Engineer: The target is the CUB domain-containing protein from Branchiostoma floridae: MSSVSCSNPAVLTGSSGNFTSPGYPGNYPNNARCSWLITVNSDKVVVIRFISFNLEYDSQCDYDSLTVHDGTNAAAPVLATLCGTSAGPVSTTGNNAFLLFTTDYSETESGFLATFTAEDPPRK

The starting binder is a nanobody, numbered sequentially along its chain: QVQLQESGGGLVQPGGSLRLSCAASGSISRFIFDGWYRQAPGKQRELVAAILDDGTTLYADSVKGRFTISRDNAKNTVYLQMNSLKPEDTAVYYCTAFDKEYWERYWGQGTQVTVSS

In silico complex, binder last:
Amino acid sequence: MSSVSCSNPAVLTGSSGNFTSPGYPGNYPNNARCSWLITVNSDKVVVIRFISFNLEYDSQCDYDSLTVHDGTNAAAPVLATLCGTSAGPVSTTGNNAFLLFTTDYSETESGFLATFTAEDPPRK
Amino acid sequence: QVQLQESGGGLVQPGGSLRLSCAASGSISRFIFDGWYRQAPGKQRELVAAILDDGTTLYADSVKGRFTISRDNAKNTVYLQMNSLKPEDTAVYYCTAFDKEYWERYWGQGTQVTVSS
């Protein structure tokens, strides 16, 4: 079976937007490797929230996962590694978020529908 | 509190059509997501169709080309046009909406759709 590859990265801009796992609302494919780069105005942070979230559960999210990075690529610090049936909001410290969705060779679920918004950073 | 009320369900023969309506008791302009789930007996509830605040529509593969979701903001109503119905479409259909201010999901009470020869 061929692996499924998404556009790498899908580039998302503006003050808000929506994005999904491939095949949503149907199950995501096995062996997927999809990424998103979200860039908002330089004085804002990215807040990612989920309308739906259902990935194969594992206590370490070693099989299917959505990883959120605080920056422009996968080398940036990890903010969250997500799997299972719910996911809380994730906020970056700067104006970029990079997300990587990977799935293994078996077991798929309905995936996710996510939003991002550009929001004022919290005070320190 | 927003209430959602479905209508338009019923019994129809295979190949037939139905149009479901989901009327909201308040303004739907606050919703980021409007959609239809269905649940057949003994099965999990599945998302069938959705429309987002930016106009993007999403469909389950099993209904693509047969079902069309639409939204009328002036009437605070979301529609699901179901064409070429099959027995496997038999389920209770629930409308749902997601409020972007409170980050809450609302559900209707459900309407039965039965496709039988």

Analyst: All structures and binding outcomes here are computed predictions, not laboratory measurements.

Engineer: The binder's Phe98, in CDR3, rests against target Ile51. Does Phe98→Tyr damage binding?

Analyst: It doesn't; predicted binding improves, and this becomes the parent sequence. Tyr98 keeps the Ile51 contact, while binder Trp103 trades target Ile51 for Thr117. The added hydroxyl shows no hydrogen bond to the target, so the reason for the gain is unclear.

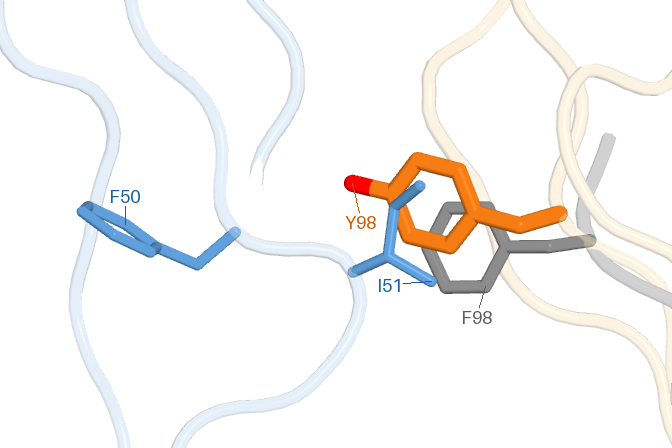
Phe98→Tyr beside target Phe50 and Ile51, with the old side chain gray, the new one orange and target residues blue. Dashes in these pictures mark polar contacts in a single prediction; only those that persist from model to model count as bonds in the text.

Engineer: Binder Leu58, in CDR2, lies against target Tyr24. What's the verdict on Leu58→Pro?

Analyst: Unfavorable, with far weaker predicted binding. No reliable bound arrangement emerges. Proline lacks leucine's reach and restricts the backbone, so it may both give up the contact and distort the surrounding chain.

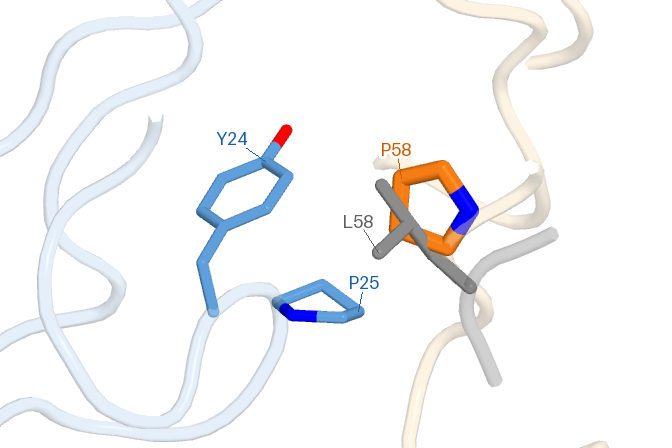
Leu58→Pro with target Tyr24 and Pro25.

Engineer: Binder Leu52, also in CDR2, touches target Asn18 and Leu113. What's Leu52→Thr likely to do to binding?

Analyst: Likely diminish it greatly, and the prediction cannot place the binder with confidence. Threonine is shorter and more polar, and probably cannot replace leucine's hydrophobic contact with target Leu113.

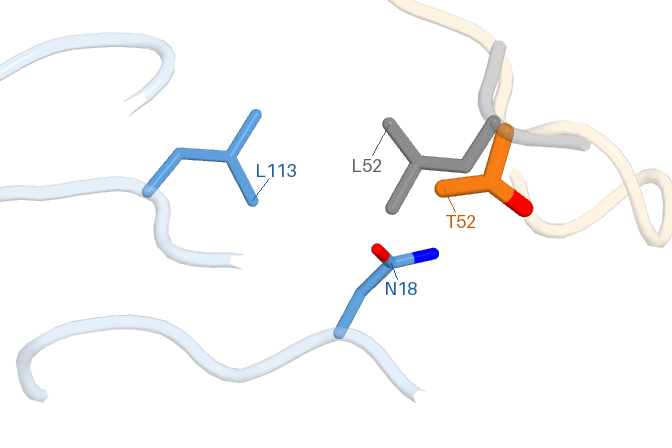
Leu52→Thr laid onto the parent sequence's pose, with target Asn18 and Leu113.

Engineer: In the parent sequence, Ile32 of CDR1 meets target Thr115, and binder Tyr98 meets target Ile51. Could Ile32→Val + Tyr98→Val give a tighter hold?

Analyst: Yes, a tighter hold is predicted, and both mutations enter the parent sequence. Val32 sits against target Ile51, which Val98 only grazes. An aromatic ring at position 98 therefore seems dispensable, but neither mutation can be credited on its own.

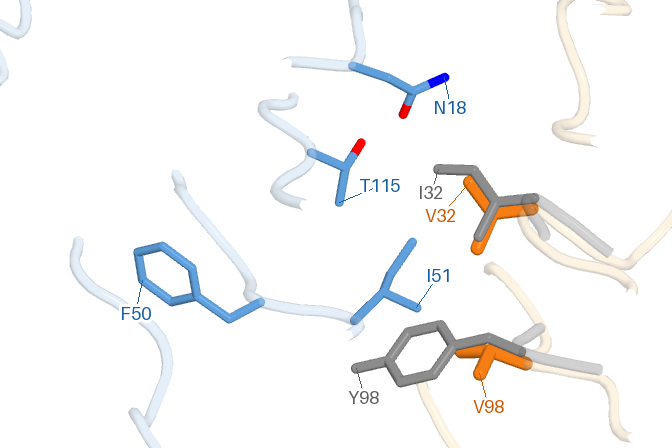
Ile32→Val + Tyr98→Val with target Asn18, Phe50, Ile51 and Thr115.

Engineer: Binder Leu52 still touches target Asn18 and Leu113. Does the nanobody bind better with Leu52→Tyr?

Analyst: No, it is predicted to bind far worse, with no dependable pose. Tyrosine's large, rigid ring may not fit the space that leucine fills.

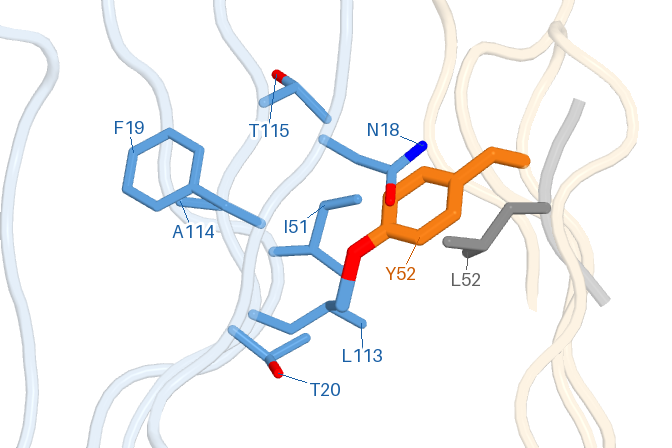
Leu52→Tyr amid target residues including Asn18, Ile51, Leu113 and Thr115.

Engineer: Besides those Leu52 contacts, the binder has a hydrogen bond from Arg105, in CDR3, to the backbone of target Ile51. Assess whether Leu52→Thr + Arg105→Thr damages binding.

Analyst: It does; computed binding suffers badly, and the binder's placement is uncertain. Leu52→Thr alone is very harmful in an earlier parent sequence, so this trial says little about Arg105.

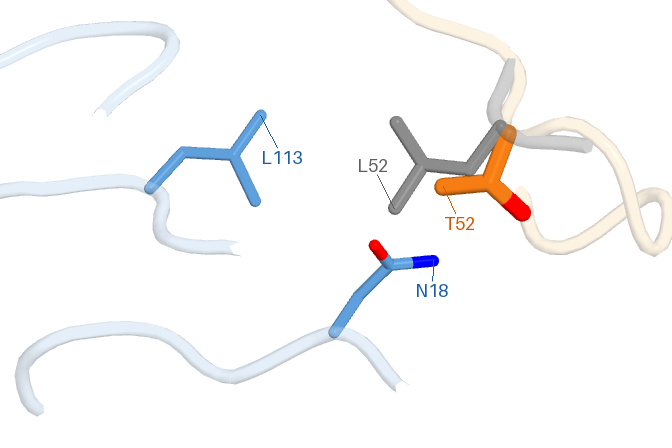
The Leu52→Thr mutation laid onto the parent sequence's pose, with target Asn18 and Leu113.

Engineer: Binder Trp103, in CDR3, leans on target Arg49 and Thr115. What's the verdict on Trp103→Gln?

Analyst: Unfavorable, with much weaker binding expected and no trustworthy model of the complex. A flexible, polar glutamine probably cannot supply the broad, flat surface that tryptophan lays across these strand residues.

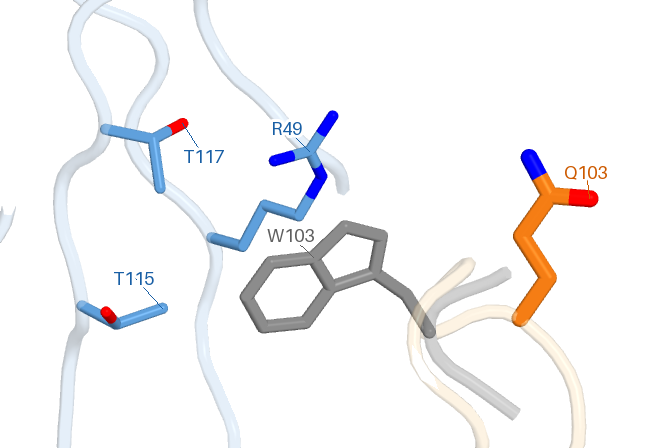
Trp103→Gln laid onto the parent sequence's pose, with target Arg49, Thr115 and Thr117.

Engineer: Binder Asp54, in CDR2, forms a hydrogen bond with target Asn18. What's Asp54→Val likely to do?

Analyst: Likely diminish binding, by the prediction. Val54 only brushes Asn18, and binder Asp53 loses its own hydrogen bond to that residue, although binder Trp103 gains contact with target Ile51. Valine's side chain cannot accept a hydrogen bond from the asparagine amide, which plausibly explains the decline.

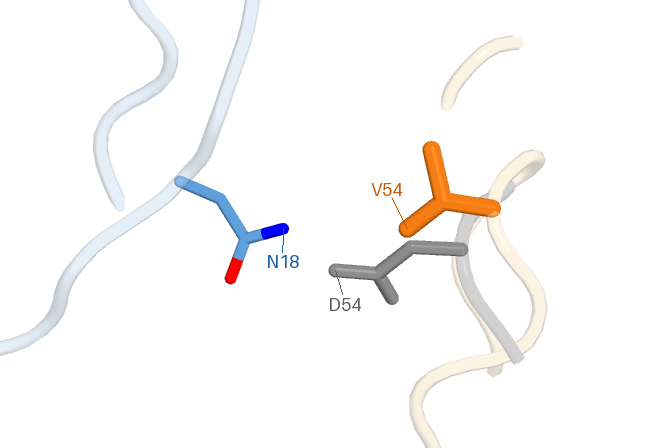
Asp54→Val with target Asn18.

Engineer: Binder Arg105 has that hydrogen bond to the backbone of target Ile51. Could Arg105→Gln give a tighter hold?

Analyst: No, the modelled hold is looser. Gln105 makes no lasting contact with the target. Again binder Asp53 lets go of target Asn18, and binder Trp103 picks up target Ile51. Glutamine can donate hydrogen bonds, but it may be too short to reach this backbone.

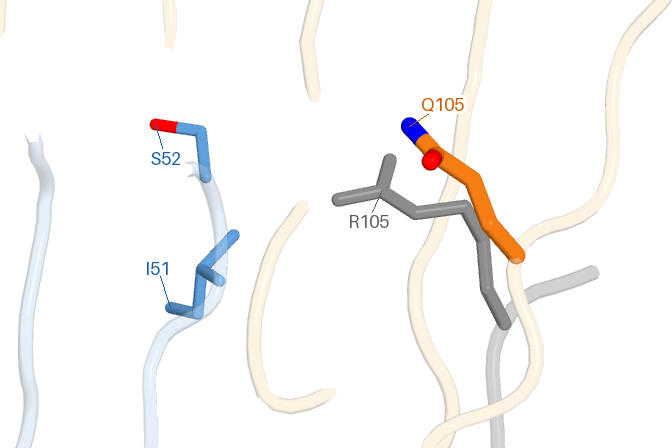
Arg105→Gln with target Ile51 and Ser52.

Engineer: Replacing the same backbone-bonding arginine, does the nanobody bind better with Arg105→Phe?

Analyst: No, far worse in the prediction. Phe105 does lie against target Ile51, but the backbone hydrogen bond is gone, as is the one from binder Asp53 to target Asn18. Hydrophobic contact appears to be a poor substitute for arginine's polar tip.

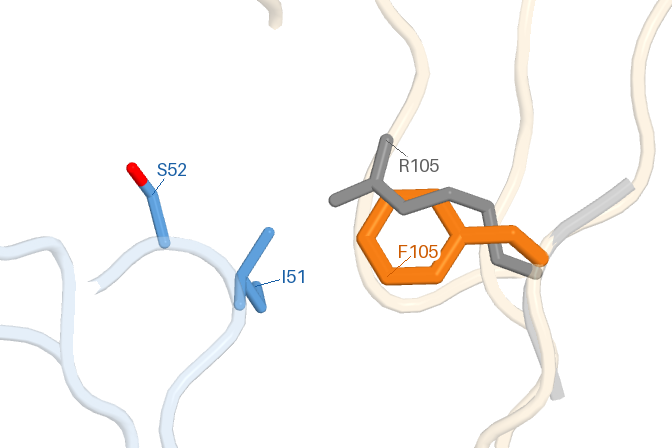
Arg105→Phe with target Ile51 and Ser52.

Engineer: Back at binder Leu52, against target Asn18 and Leu113, assess whether Leu52→Asn damages binding.

Analyst: It does; predicted binding drops sharply, and no convincing pose is found. Asparagine is branched like leucine and only somewhat smaller, but polar, which suggests that this site needs hydrophobic character as well as shape.

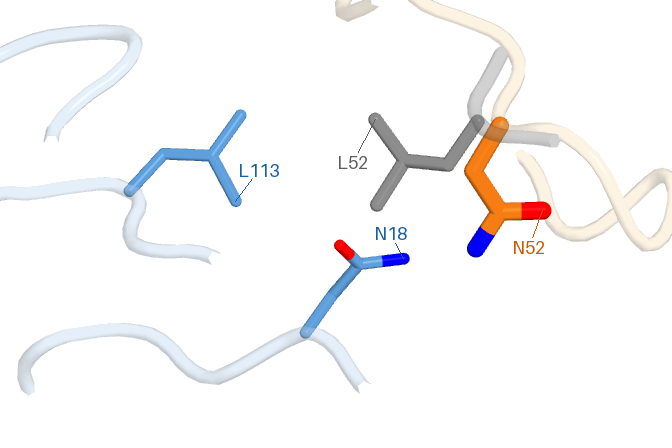
Leu52→Asn laid onto the parent sequence's pose, with target Asn18 and Leu113.

Engineer: Binder Trp103 still rests on target Arg49 and Thr115. What's the verdict on Trp103→Tyr?

Analyst: Favorable: predicted binding improves, and Tyr103 joins Val32 and Val98 in the parent sequence. It lies across target Arg49, Phe50 and Ile51 and forms a hydrogen bond with target Thr115. Binder Arg105 gains a hydrogen bond to target Ser52, while binder Asp53 loses its bond to target Asn18. Tyrosine probably works because it keeps the aromatic face that glutamine lacks and adds a well-placed polar group.

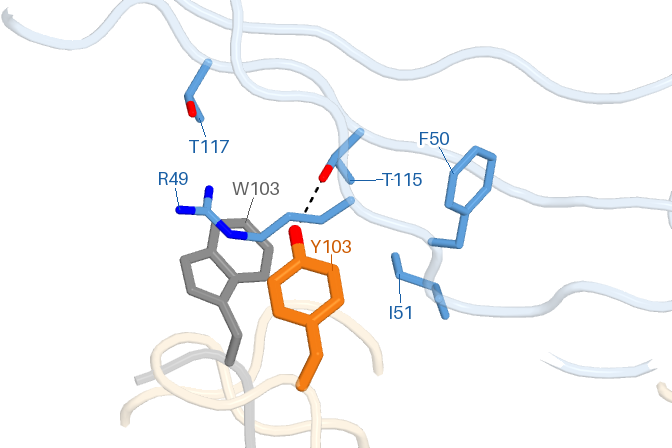
Trp103→Tyr with target Arg49, Phe50, Ile51, Thr115 and Thr117.

Engineer: Binder Arg105 now has hydrogen bonds to both the target's Ile51 backbone and its Ser52. Could Arg105→Lys give a tighter hold?

Analyst: No, the computed hold is far looser. The binder shifts, leaving Lys105 against target Ser7 and Ala10. Positive charge alone seems insufficient, perhaps because lysine's single amine cannot reproduce the hydrogen bonds of arginine's flat guanidinium group.

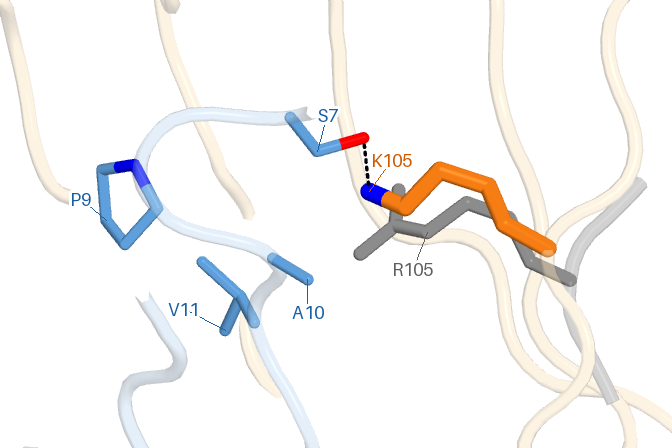
Arg105→Lys with the old binder laid onto the new pose, beside target Ser7, Pro9, Ala10 and Val11.

Engineer: Binder Val32, in CDR1, contacts target Ile51. Does the nanobody bind better with Val32→Glu?

Analyst: No, it is expected to bind far worse, and its position on the target is unresolved. Isoleucine and valine both serve here, whereas glutamate would presumably have to shed water to bury its charge against hydrophobic Ile51.

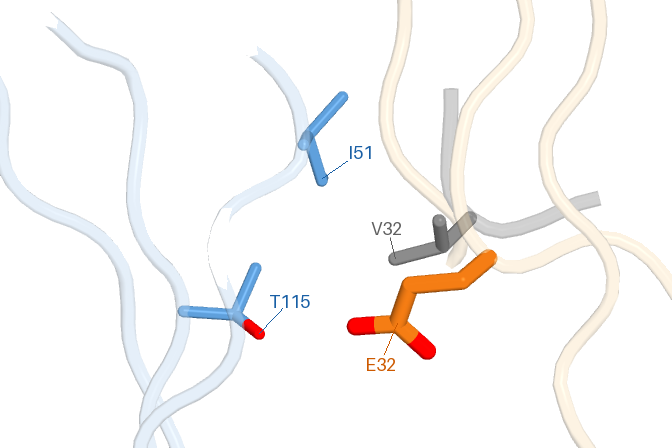
Val32→Glu with target Ile51 and Thr115.

Engineer: Binder Asp53, in CDR2, no longer has a consistent partner on the target. Does the nanobody bind better with Asp53→Ser?

Analyst: No, predicted binding is about the same, so the parent sequence stays. Ser53 finds no regular partner either, which fits the idea that this position's earlier bond to target Asn18 is dispensable.

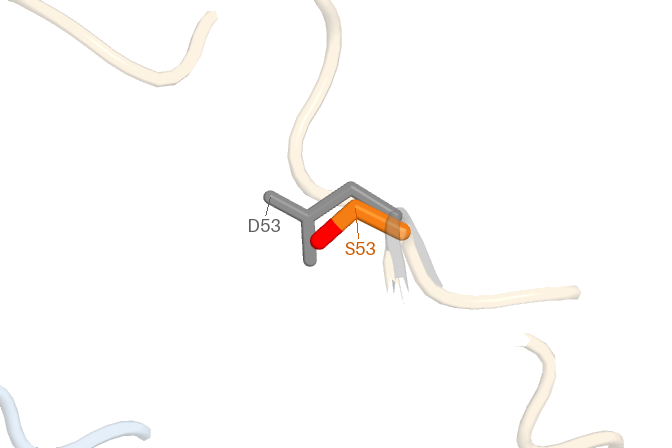
Asp53→Ser, with no target residue near enough to draw.

Engineer: Binder Arg30, in CDR1, makes no persistent contact with the target. Assess whether Arg30→Ser damages binding.

Analyst: It doesn't; modelled binding is about level, and the parent sequence keeps Arg30. Ser30 also lacks a stable contact, so neither length nor charge seems to matter much here.

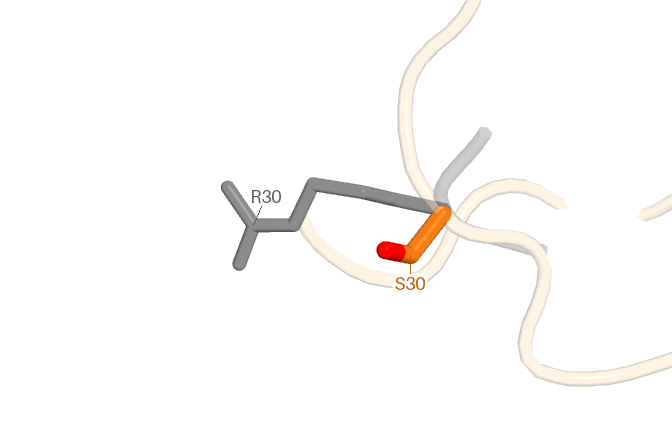
Arg30→Ser, with no target residue near enough to draw.

Engineer: Binder Arg105 still bonds to the target's Ile51 backbone and Ser52. What's the verdict on Arg105→Asp?

Analyst: Unfavorable, with far weaker predicted binding. The binder moves, and Asp105 forms a salt bridge with target Arg49 but sits near the like charge of target Glu119. Aspartate cannot donate arginine's hydrogen bonds, and the new salt bridge apparently does not compensate.

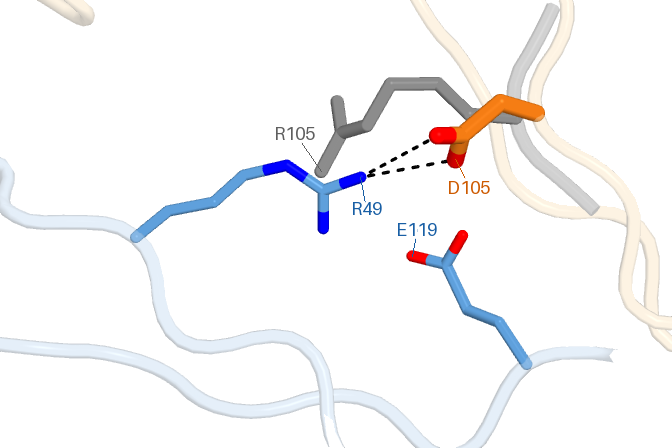
Arg105→Asp with the old binder laid onto the new pose, beside target Arg49 and Glu119.

Engineer: Binder Leu52 remains against target Asn18 and Leu113. With Tyr103 now in the parent sequence, what's Leu52→Tyr likely to do?

Analyst: Likely diminish binding severely; the prediction again yields no credible pose. The change in CDR3 does not seem to make room for a ring at position 52.

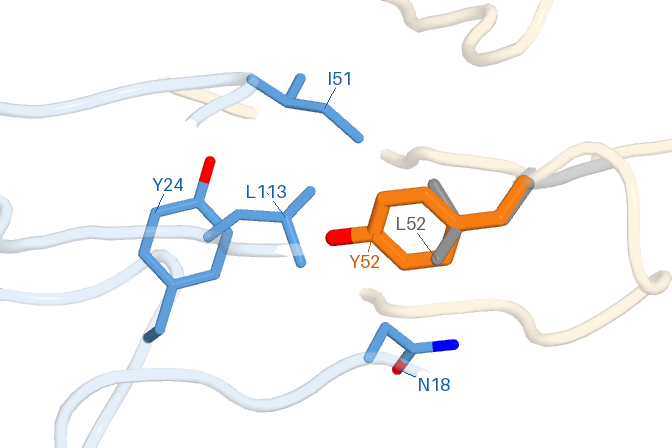
Leu52→Tyr laid onto the parent sequence's pose, with target Asn18, Tyr24, Ile51 and Leu113.

Engineer: Which design comes out best overall?

Analyst: The one carrying Ile32→Val + Phe98→Val + Trp103→Tyr, which has a confidently modelled interface and is predicted to bind far better than the start: QVQLQESGGGLVQPGGSLRLSCAASGSISRFVFDGWYRQAPGKQRELVAAILDDGTTLYADSVKGRFTISRDNAKNTVYLQMNSLKPEDTAVYYCTAVDKEYYERYWGQGTQVTVSS

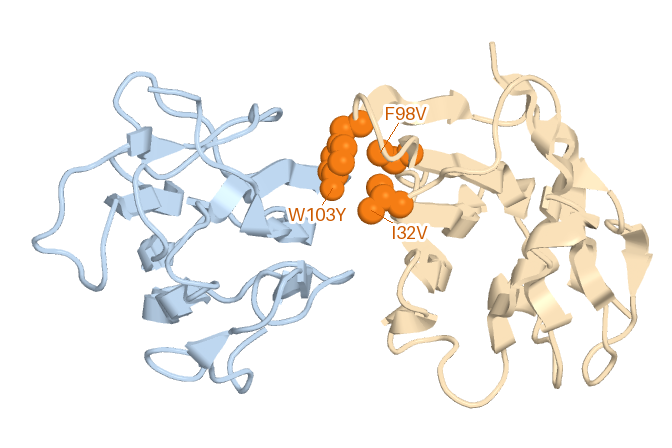
The whole final complex, with the target pale blue, the binder pale orange and side chains that differ from the start as orange spheres.

Engineer: So what does this target want from a binder?

Analyst: The predictions favor hydrophobic cover over the target's strand residues Ile51 and Leu113, with hydrogen bonds alongside. Binder Val32, Phe33 and Val98 gather around target Ile51, while binder Phe33, Leu52 and Leu58 meet target Leu113. Binder Leu58 also reaches the target's loop at Tyr24, and the framework's Leu47 touches both Tyr24 and Pro25. Phe33 and Leu47 are never mutated, so their importance is inferred from contacts alone.

On the binder, the favored side chains are leucine at 52, a compact hydrophobic residue at 32 and an aromatic ring at 103, preferably tyrosine with its bond to target Thr115. Position 54 seems to need a hydrogen-bond partner for target Asn18, and position 105 an arginine for the target's Ile51 backbone and Ser52. Position 98 accepts different sizes, and positions 30 and 53 tolerate serine.

The predictions argue against polar or bulky residues at 52, proline at 58, glutamate at 32, valine at 54, glutamine at 103 and every replacement tried for Arg105, even lysine.